The starting design was a 121-residue nanobody (VHH) that sat with its CDR3 along a strand of the target, the putative regulatory protein GX910_06695 from Bacillota. All structures and binding outcomes described here were predicted by computation, and none was measured in an assay.

Target sequence: MDYEMIAIGYGNYIAKARVIAVVTADSAPARRMIQDARDRASLIDATGGRKTRAVIVMDSDHVILSAMKPDAITAVPDCAESYTEDGDVG

Starting design: EVQLVESGGGLVQPGGSLRLSCAASGSTFSSYDMAWYRQAPGKGRELVAGISTRGSTDYADSVKGRFTISRDNAKNTLYLQMNSLRPEDTAVYYCAFLKPTPEGIFVRIYWGQGTLVTVSS

Folding the sequences together gives this model.
């Protein structure tokens, strides 16, 4: 379904069908993914300046950083939980 | 600033019909994909139906064949025709804009305030 969306915080959404993986940010593989994506100019920071908690890999080879926890991203397929406010709240 | 105002909700018996409307204020209604979402008490908000700027539609499996999404760009209005309503369709229904960011990866969703639909005998 093209309109099934995943909330990633701060009013930003991504299409569920385009997500390859969601991983925790606090691992060596995640740090490597982040650095690799930065080196190829495919890193997108969607944290609003807050601590990265999830690393999201997209079918376009973009890597997205989110301040939402991985289980919050994968458990609620189309609705934001704690990130439903205006602006900066995590 | 874009504002979305839903109307048409109410109480209806199982098997009944309702038509929801969503009036959009702002400059470029025809430029955005739009959708209806719903949220039952104590549950997350889920997709009901989407419609592209070119009129292509998509539906959640639970509503296919019963609901029809449409848009009238001249009136800046999105519609949801709901037929054969069931108690499990009870929810607050939200109109939404789906605005892609310049990179095309993110979507910004702009929500209406919602209209309550209750399906009960």
């Amino acid at each position: 379904m093209d309109y099934e969306m995943i909330a990633i915080g701060y009013g930003n959404y991504i299409a569920k069908a385009r997500v390859i993986a969601v991983v925790t940010a606090d691992s060596a593989p995640a740090r490597r993914m982040i650095q690799d994506a930065r080196d190829r100019a495919s890193l997108i920071d969607a944290t609003g300046g807050r601590k990265t908690r999830a690393v999201i890999v997209m079918d376009s080879d973009h890597v997205i950083l989110s301040a939402m926890k991985p289980d919050a991203i994968t458990a609620v397929p189309d609705c934001a939980e704690s990130y439903t406010e205006d602006g900066d709240v995590g | 600033e874009v504002q979305l105002v839903e109307s048409g909700g109410g109480l209806v018996q199982p098997g009944g019909s309702l038509r929801l409307s969503c009036a959009a204020s702002g400059s470029t209604f025809s430029s955005y994909d739009m959708a209806w979402y719903r949220q039952a008490p104590g549950k997350g908000r889920e997709l009901v139906a989407g419609i592209s700027t070119r009129g292509s539609t998509d539906y959640a499996d639970s509503v296919k064949g019963r609901f029809t999404i449409s848009r009238d760009n001249a009136k800046n209005t999105l519609y949801l025709q709901m037929n054969s309503l069931r108690p499990e369709d009870t929810a607050v229904y939200y109109c939404a804009f789906l605005k892609p960011t310049p990179e095309g990866i993110f979507v910004r969703i702009y929500w209406g305030q919602g209209t309550l639909v209750t399906v009960s005998s």

Residues are numbered sequentially along each chain, without an antibody scheme. In CDR3, V107 paired its backbone with that of target Y13, and both V107 and I109 rested against target M5 and Y13. Binder I105 and F106 covered a largely hydrophobic target patch including I14, I44, M58 and I64, flanked by hydrogen bonds from binder G104 and R108. Near the target's N-terminus, Y3 was held by binder D33, Y37, L47, S52, D58 and L98.

With I105S, the nanobody was expected to bind about as well as the starting design, which was kept. The isoleucine had lain against target I44, M58 and H62, whereas serine only grazed that patch. Elsewhere, binder D33 gained a hydrogen bond to target Y3, and binder W111 met target Y13 as V107 lost its packing there. These adjustments may have offset the smaller side chain.

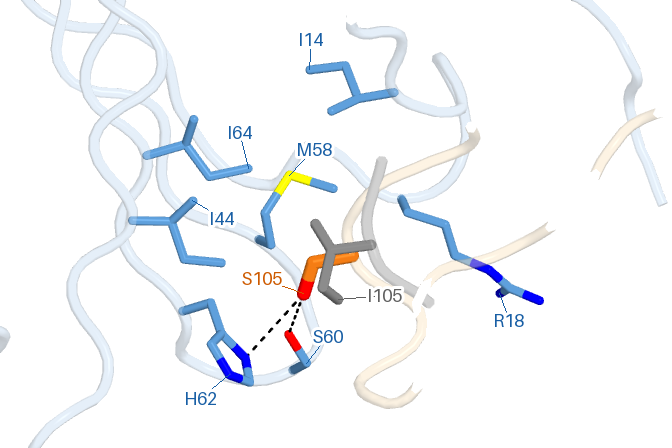
I105S near target I44, M58 and H62, with the old side chain in gray, the new one in orange and target residues in blue. These views use one predicted model apiece and draw its polar contacts as dashes; some don't hold up in repeat predictions, and the text doesn't count them.

I109F was expected to give a weaker binder and was dropped. Isoleucine had fitted against target M5 and Y13, but the phenylalanine variant could not be placed reliably. A rigid ring may be too bulky for that spot.

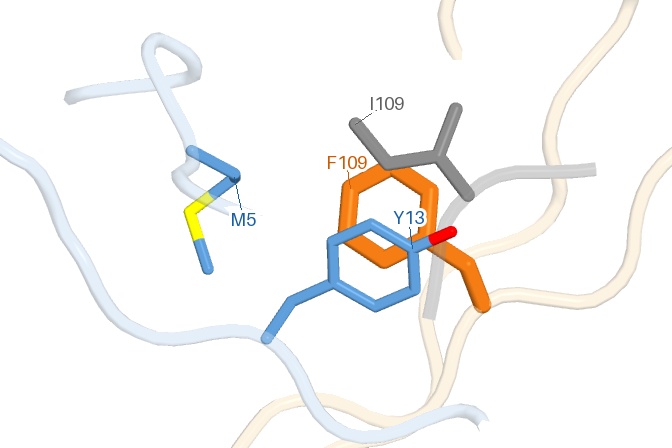
I109F beside target M5 and Y13.

The CDR3 variant T101E/P102R was expected to be a much stronger binder, and it became the best design so far. Position 101 had no lasting target contact before or after, and R102 merely brushed target I44, which proline had not reached. Binder D33 gained a hydrogen bond to target Y3, while binder I105 and V107 lost packing against target M58 and Y13, respectively. These contacts did not explain so large a gain. A change in loop shape or charge could have contributed, but neither mutation was tried alone.

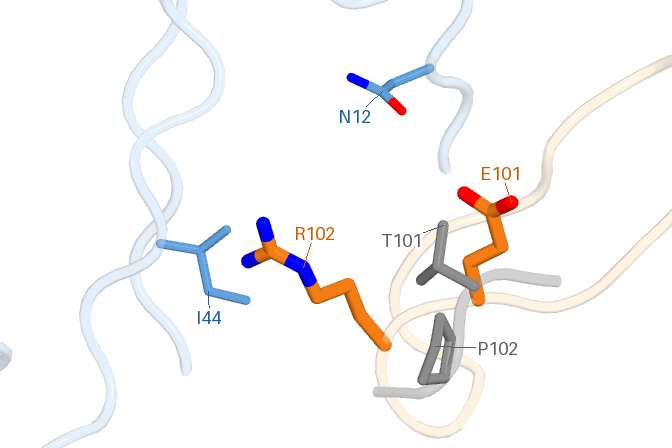
T101E/P102R with target N12 and I44.

Adding V107Y made for a stronger expected binder, and the mutation was carried forward. Like valine, tyrosine lay against target M5 and kept the backbone pairing with target Y13. The pose shifted, however: binder R108 hydrogen-bonded to the backbone of target Y10 and settled against G11, while binder F106 drew away from target I8, I14 and I64. The larger side chain may have seated the loop better along the strand.

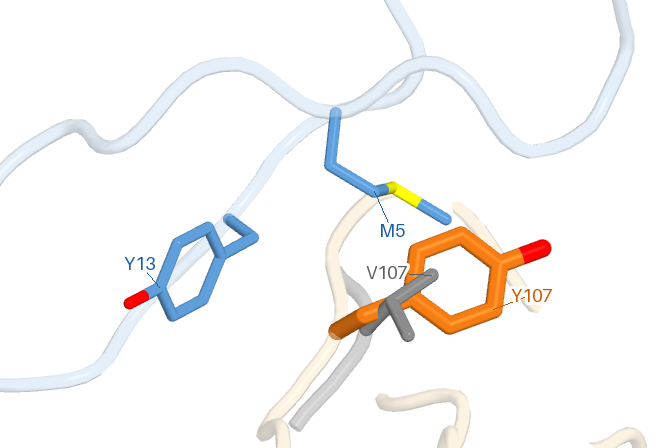
V107Y next to target M5 and Y13.

The R102I variant was expected to be a weaker binder than the best design so far and was set aside. Isoleucine made fuller contact with target I44 than arginine had, so packing did not account for the loss. Arginine's charge or flexibility may suit this edge of the interface better.

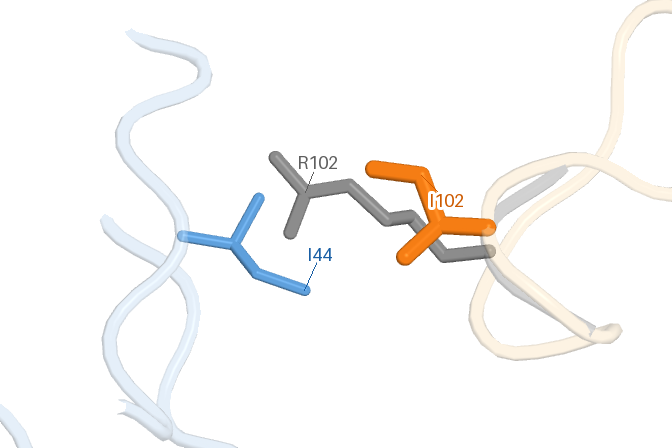
R102I and target I44.

For F106V/I109H, the prediction was a much weaker binder, and neither mutation was kept. F106 had touched target N12, and I109 had covered target M5 and Y13, but the variant had no dependable pose. Shrinking one hydrophobic side chain while making another more polar plausibly undermined CDR3, though the two effects could not be separated.

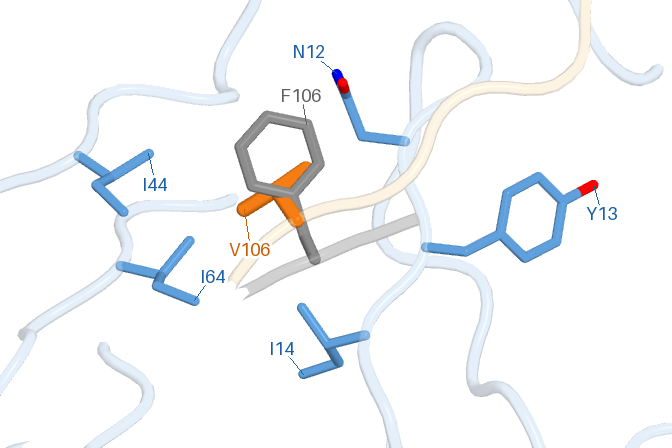
F106V among target N12, Y13, I14, I44 and I64.

Y107P was expected to produce a far weaker binder and was discarded. Tyrosine's contact with target M5 and its backbone bond to target Y13 gave way to an uncertain placement. Proline lacks an amide hydrogen and restricts the backbone, which probably made it a poor fit for strand pairing.

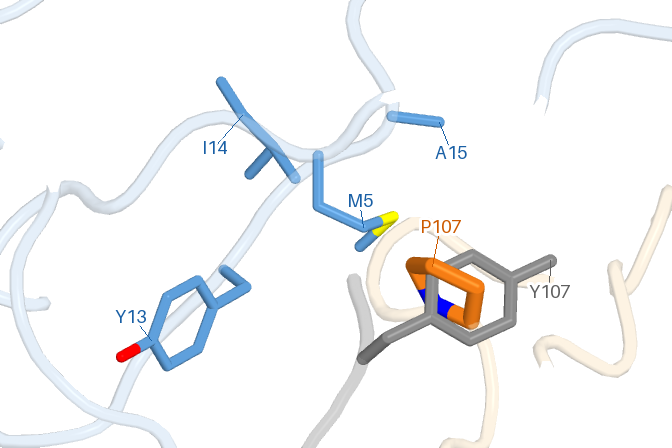
Y107P with target M5, Y13, I14 and A15.

Y107F left the expected binding essentially unchanged, so tyrosine stayed. Phenylalanine preserved both the packing against target M5 and the pairing with target Y13, and the backbone of binder S52 gained a hydrogen bond to target Y3. The tyrosine hydroxyl appeared to add little.

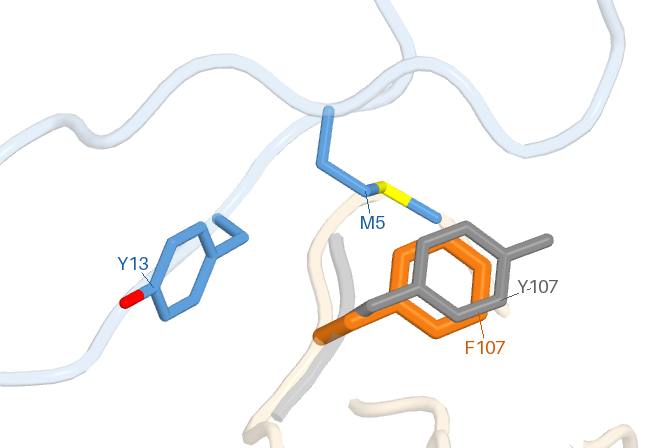
Y107F alongside target M5 and Y13.

With Y107S, the design was expected to be a much weaker binder, and the mutation was not retained. Serine could in principle make tyrosine's backbone bond to target Y13, yet no reliable pose emerged. Taken with valine, tyrosine and phenylalanine, this suggested that the pairing needed support from a nonpolar surface against target M5.

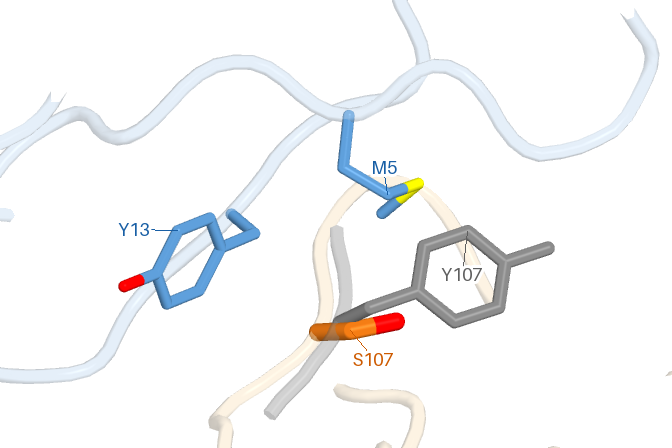
Y107S near target M5 and Y13.

L98F, at the base of CDR3, was expected to yield a weaker binder and was left out. Leucine had contacted target Y3, and the ring reached target M1 and M5 as well. The backbones of binder I51 and S52 gained hydrogen bonds to target Y3, and binder W111 met target C79. However, binder D33 lost its hold on Y3, and binder L47 left target E4. The added contacts apparently did not make up for disturbing the fit around Y3.

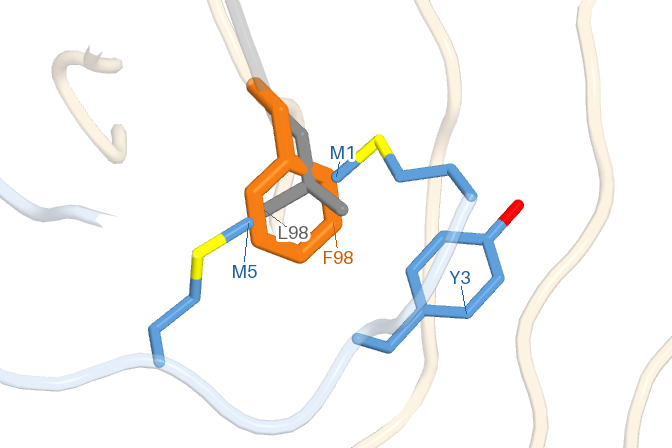
L98F with target M1, Y3 and M5.

The I105G variant was expected to be a weaker binder, leaving the best design so far in place. Glycine traded isoleucine's packing against target I44 and H62 for a backbone hydrogen bond with target A15. Binder F106 regained target I8 and I64, but binder G104 lost its bond to target R18. Since serine had been tolerated in the starting design, glycine's flexibility may have mattered more than the lost bulk.

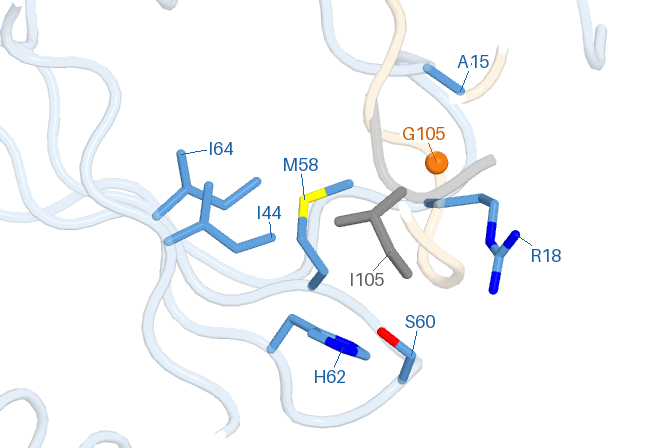
I105G among target A15, R18, I44 and H62.

F106I was expected to make a stronger binder, and this variant became the best design so far. Phenylalanine had been resting only on target N12. Isoleucine kept that contact and added target I64, which binder I105 now reached too. A compact, branched side chain probably let the loop sit closer to the hydrophobic face of the target's strands.

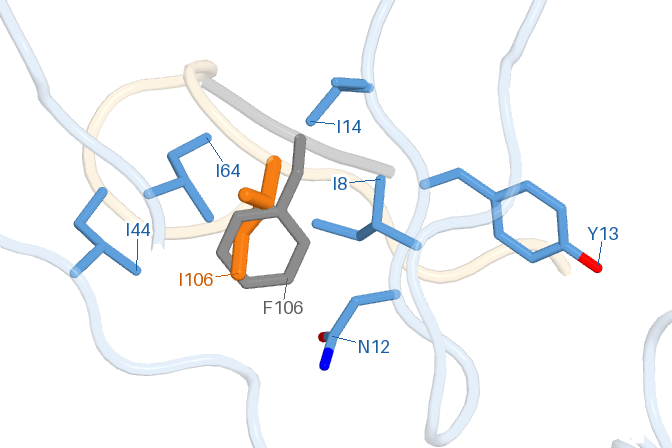
F106I with target I8, N12, I14, I44 and I64.

R102V gave what was expected to be a much weaker binder, so arginine stayed. In this background arginine lay against target I44, as did valine. Binder E103 and Y107 gained packing against target H62 and Y13, respectively, but the hydrogen bonds from binder D33 to target Y3 and from binder G104 to target R18 disappeared. As with isoleucine, a hydrophobic side chain branched close to the backbone may have favored a less suitable loop shape.

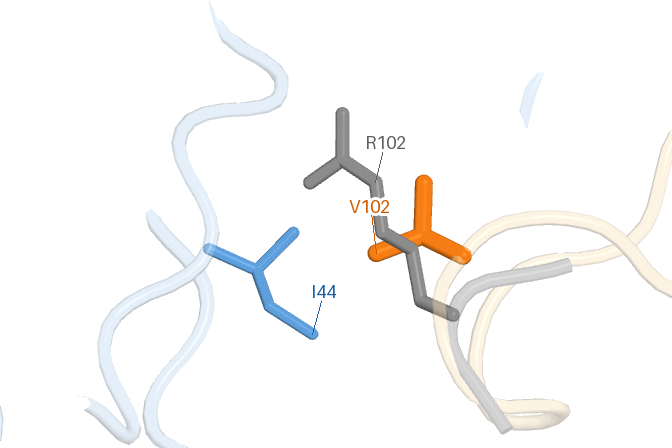
R102V beside target I44.

Y107F, now tried alongside I106, was expected to bind about as strongly as the best design so far and was not adopted. The contacts with target M5 and Y13 persisted, although binder D58 lost its hydrogen bond to the backbone of target D2. Again the ring seemed to matter more than the hydroxyl.

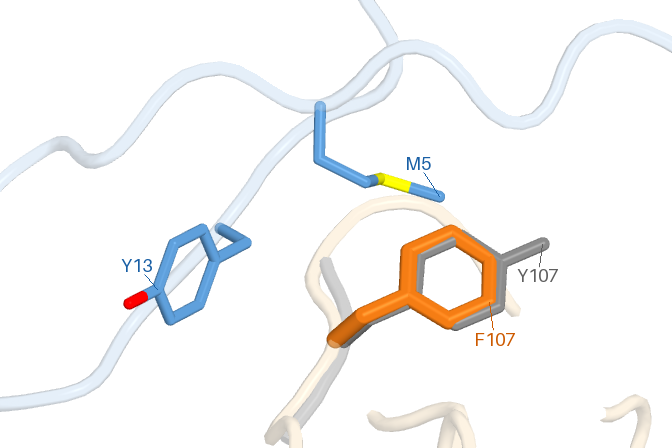
Y107F with target M5 and Y13.

E103S made no appreciable difference to expected binding, and glutamate was retained. It had only skimmed target H62, and serine made no consistent contact, so this side chain probably contributed little to the interface.

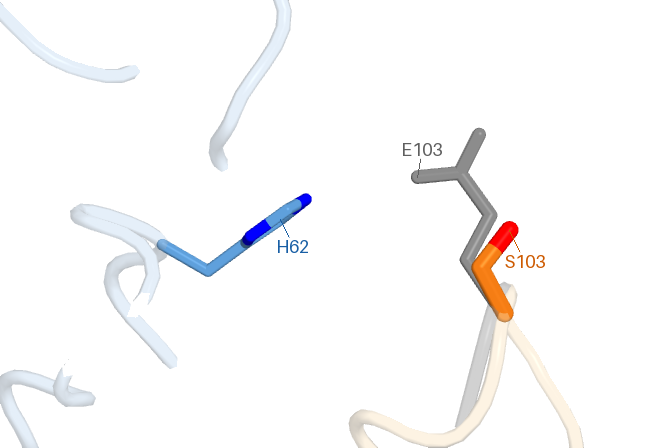
E103S near target H62.

With L98M, the expectation was a far weaker binder, and leucine was kept. Methionine still touched target Y3, but binder D33 and Y37 both lost their hydrogen bonds to that residue. A close approach of negative charges between binder D58 and target D2 also vanished, evidently without compensating. Leucine's shape may have held Y3 in position for its polar partners.

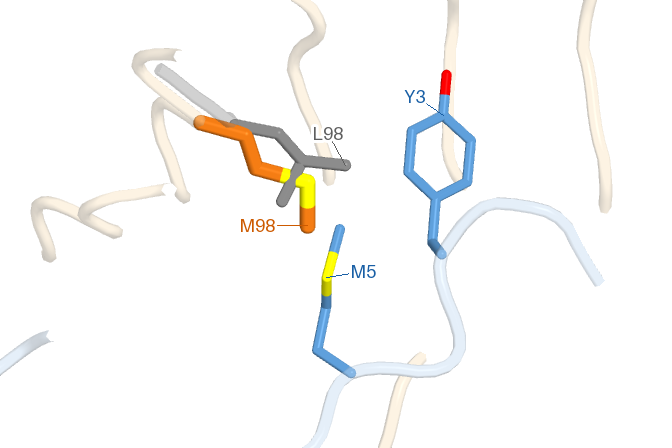
L98M next to target Y3 and M5.

The best design overall carried T101E/P102R/F106I/V107Y. It was expected to be a much stronger binder than the starting design, and its interface was predicted with confidence.

Final design: EVQLVESGGGLVQPGGSLRLSCAASGSTFSSYDMAWYRQAPGKGRELVAGISTRGSTDYADSVKGRFTISRDNAKNTLYLQMNSLRPEDTAVYYCAFLKPEREGIIYRIYWGQGTLVTVSS

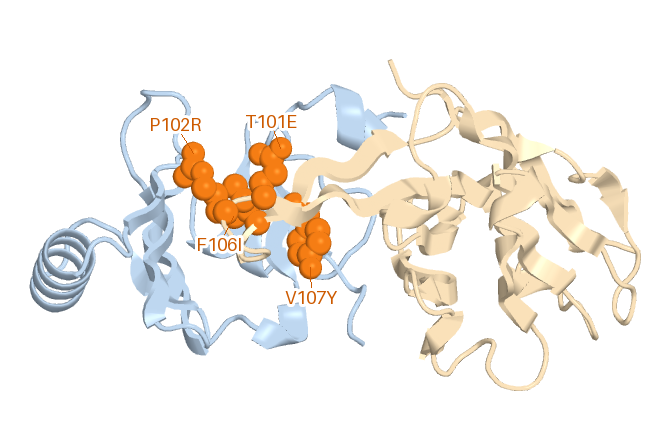
The final complex, with the target in pale blue, the binder in pale orange and the side chains of T101E/P102R/F106I/V107Y as orange spheres.

Overall, the predictions favored a binder that enclosed target Y3 and paired CDR3 with the strand bearing target Y13. Around Y3, they favored leucine at binder position 98, hydrogen bonds from D33 and Y37, and packing from L47 and D58. Along the strand, they favored tyrosine or phenylalanine at binder 107 and isoleucine at 109, both against target M5, with binder R108 bonding to the backbone of target Y10 and G11. Over the patch around target I44 and I64, isoleucine was preferred to phenylalanine at binder 106, and arginine to isoleucine or valine at 102, with binder G104 bonding to target R18. Serine was tolerated at binder 103 and, in the starting design, at 105. The binder residues to avoid were phenylalanine or methionine at 98, isoleucine or valine at 102, glycine at 105, proline or serine at 107, phenylalanine at 109, and valine at 106 combined with histidine at 109.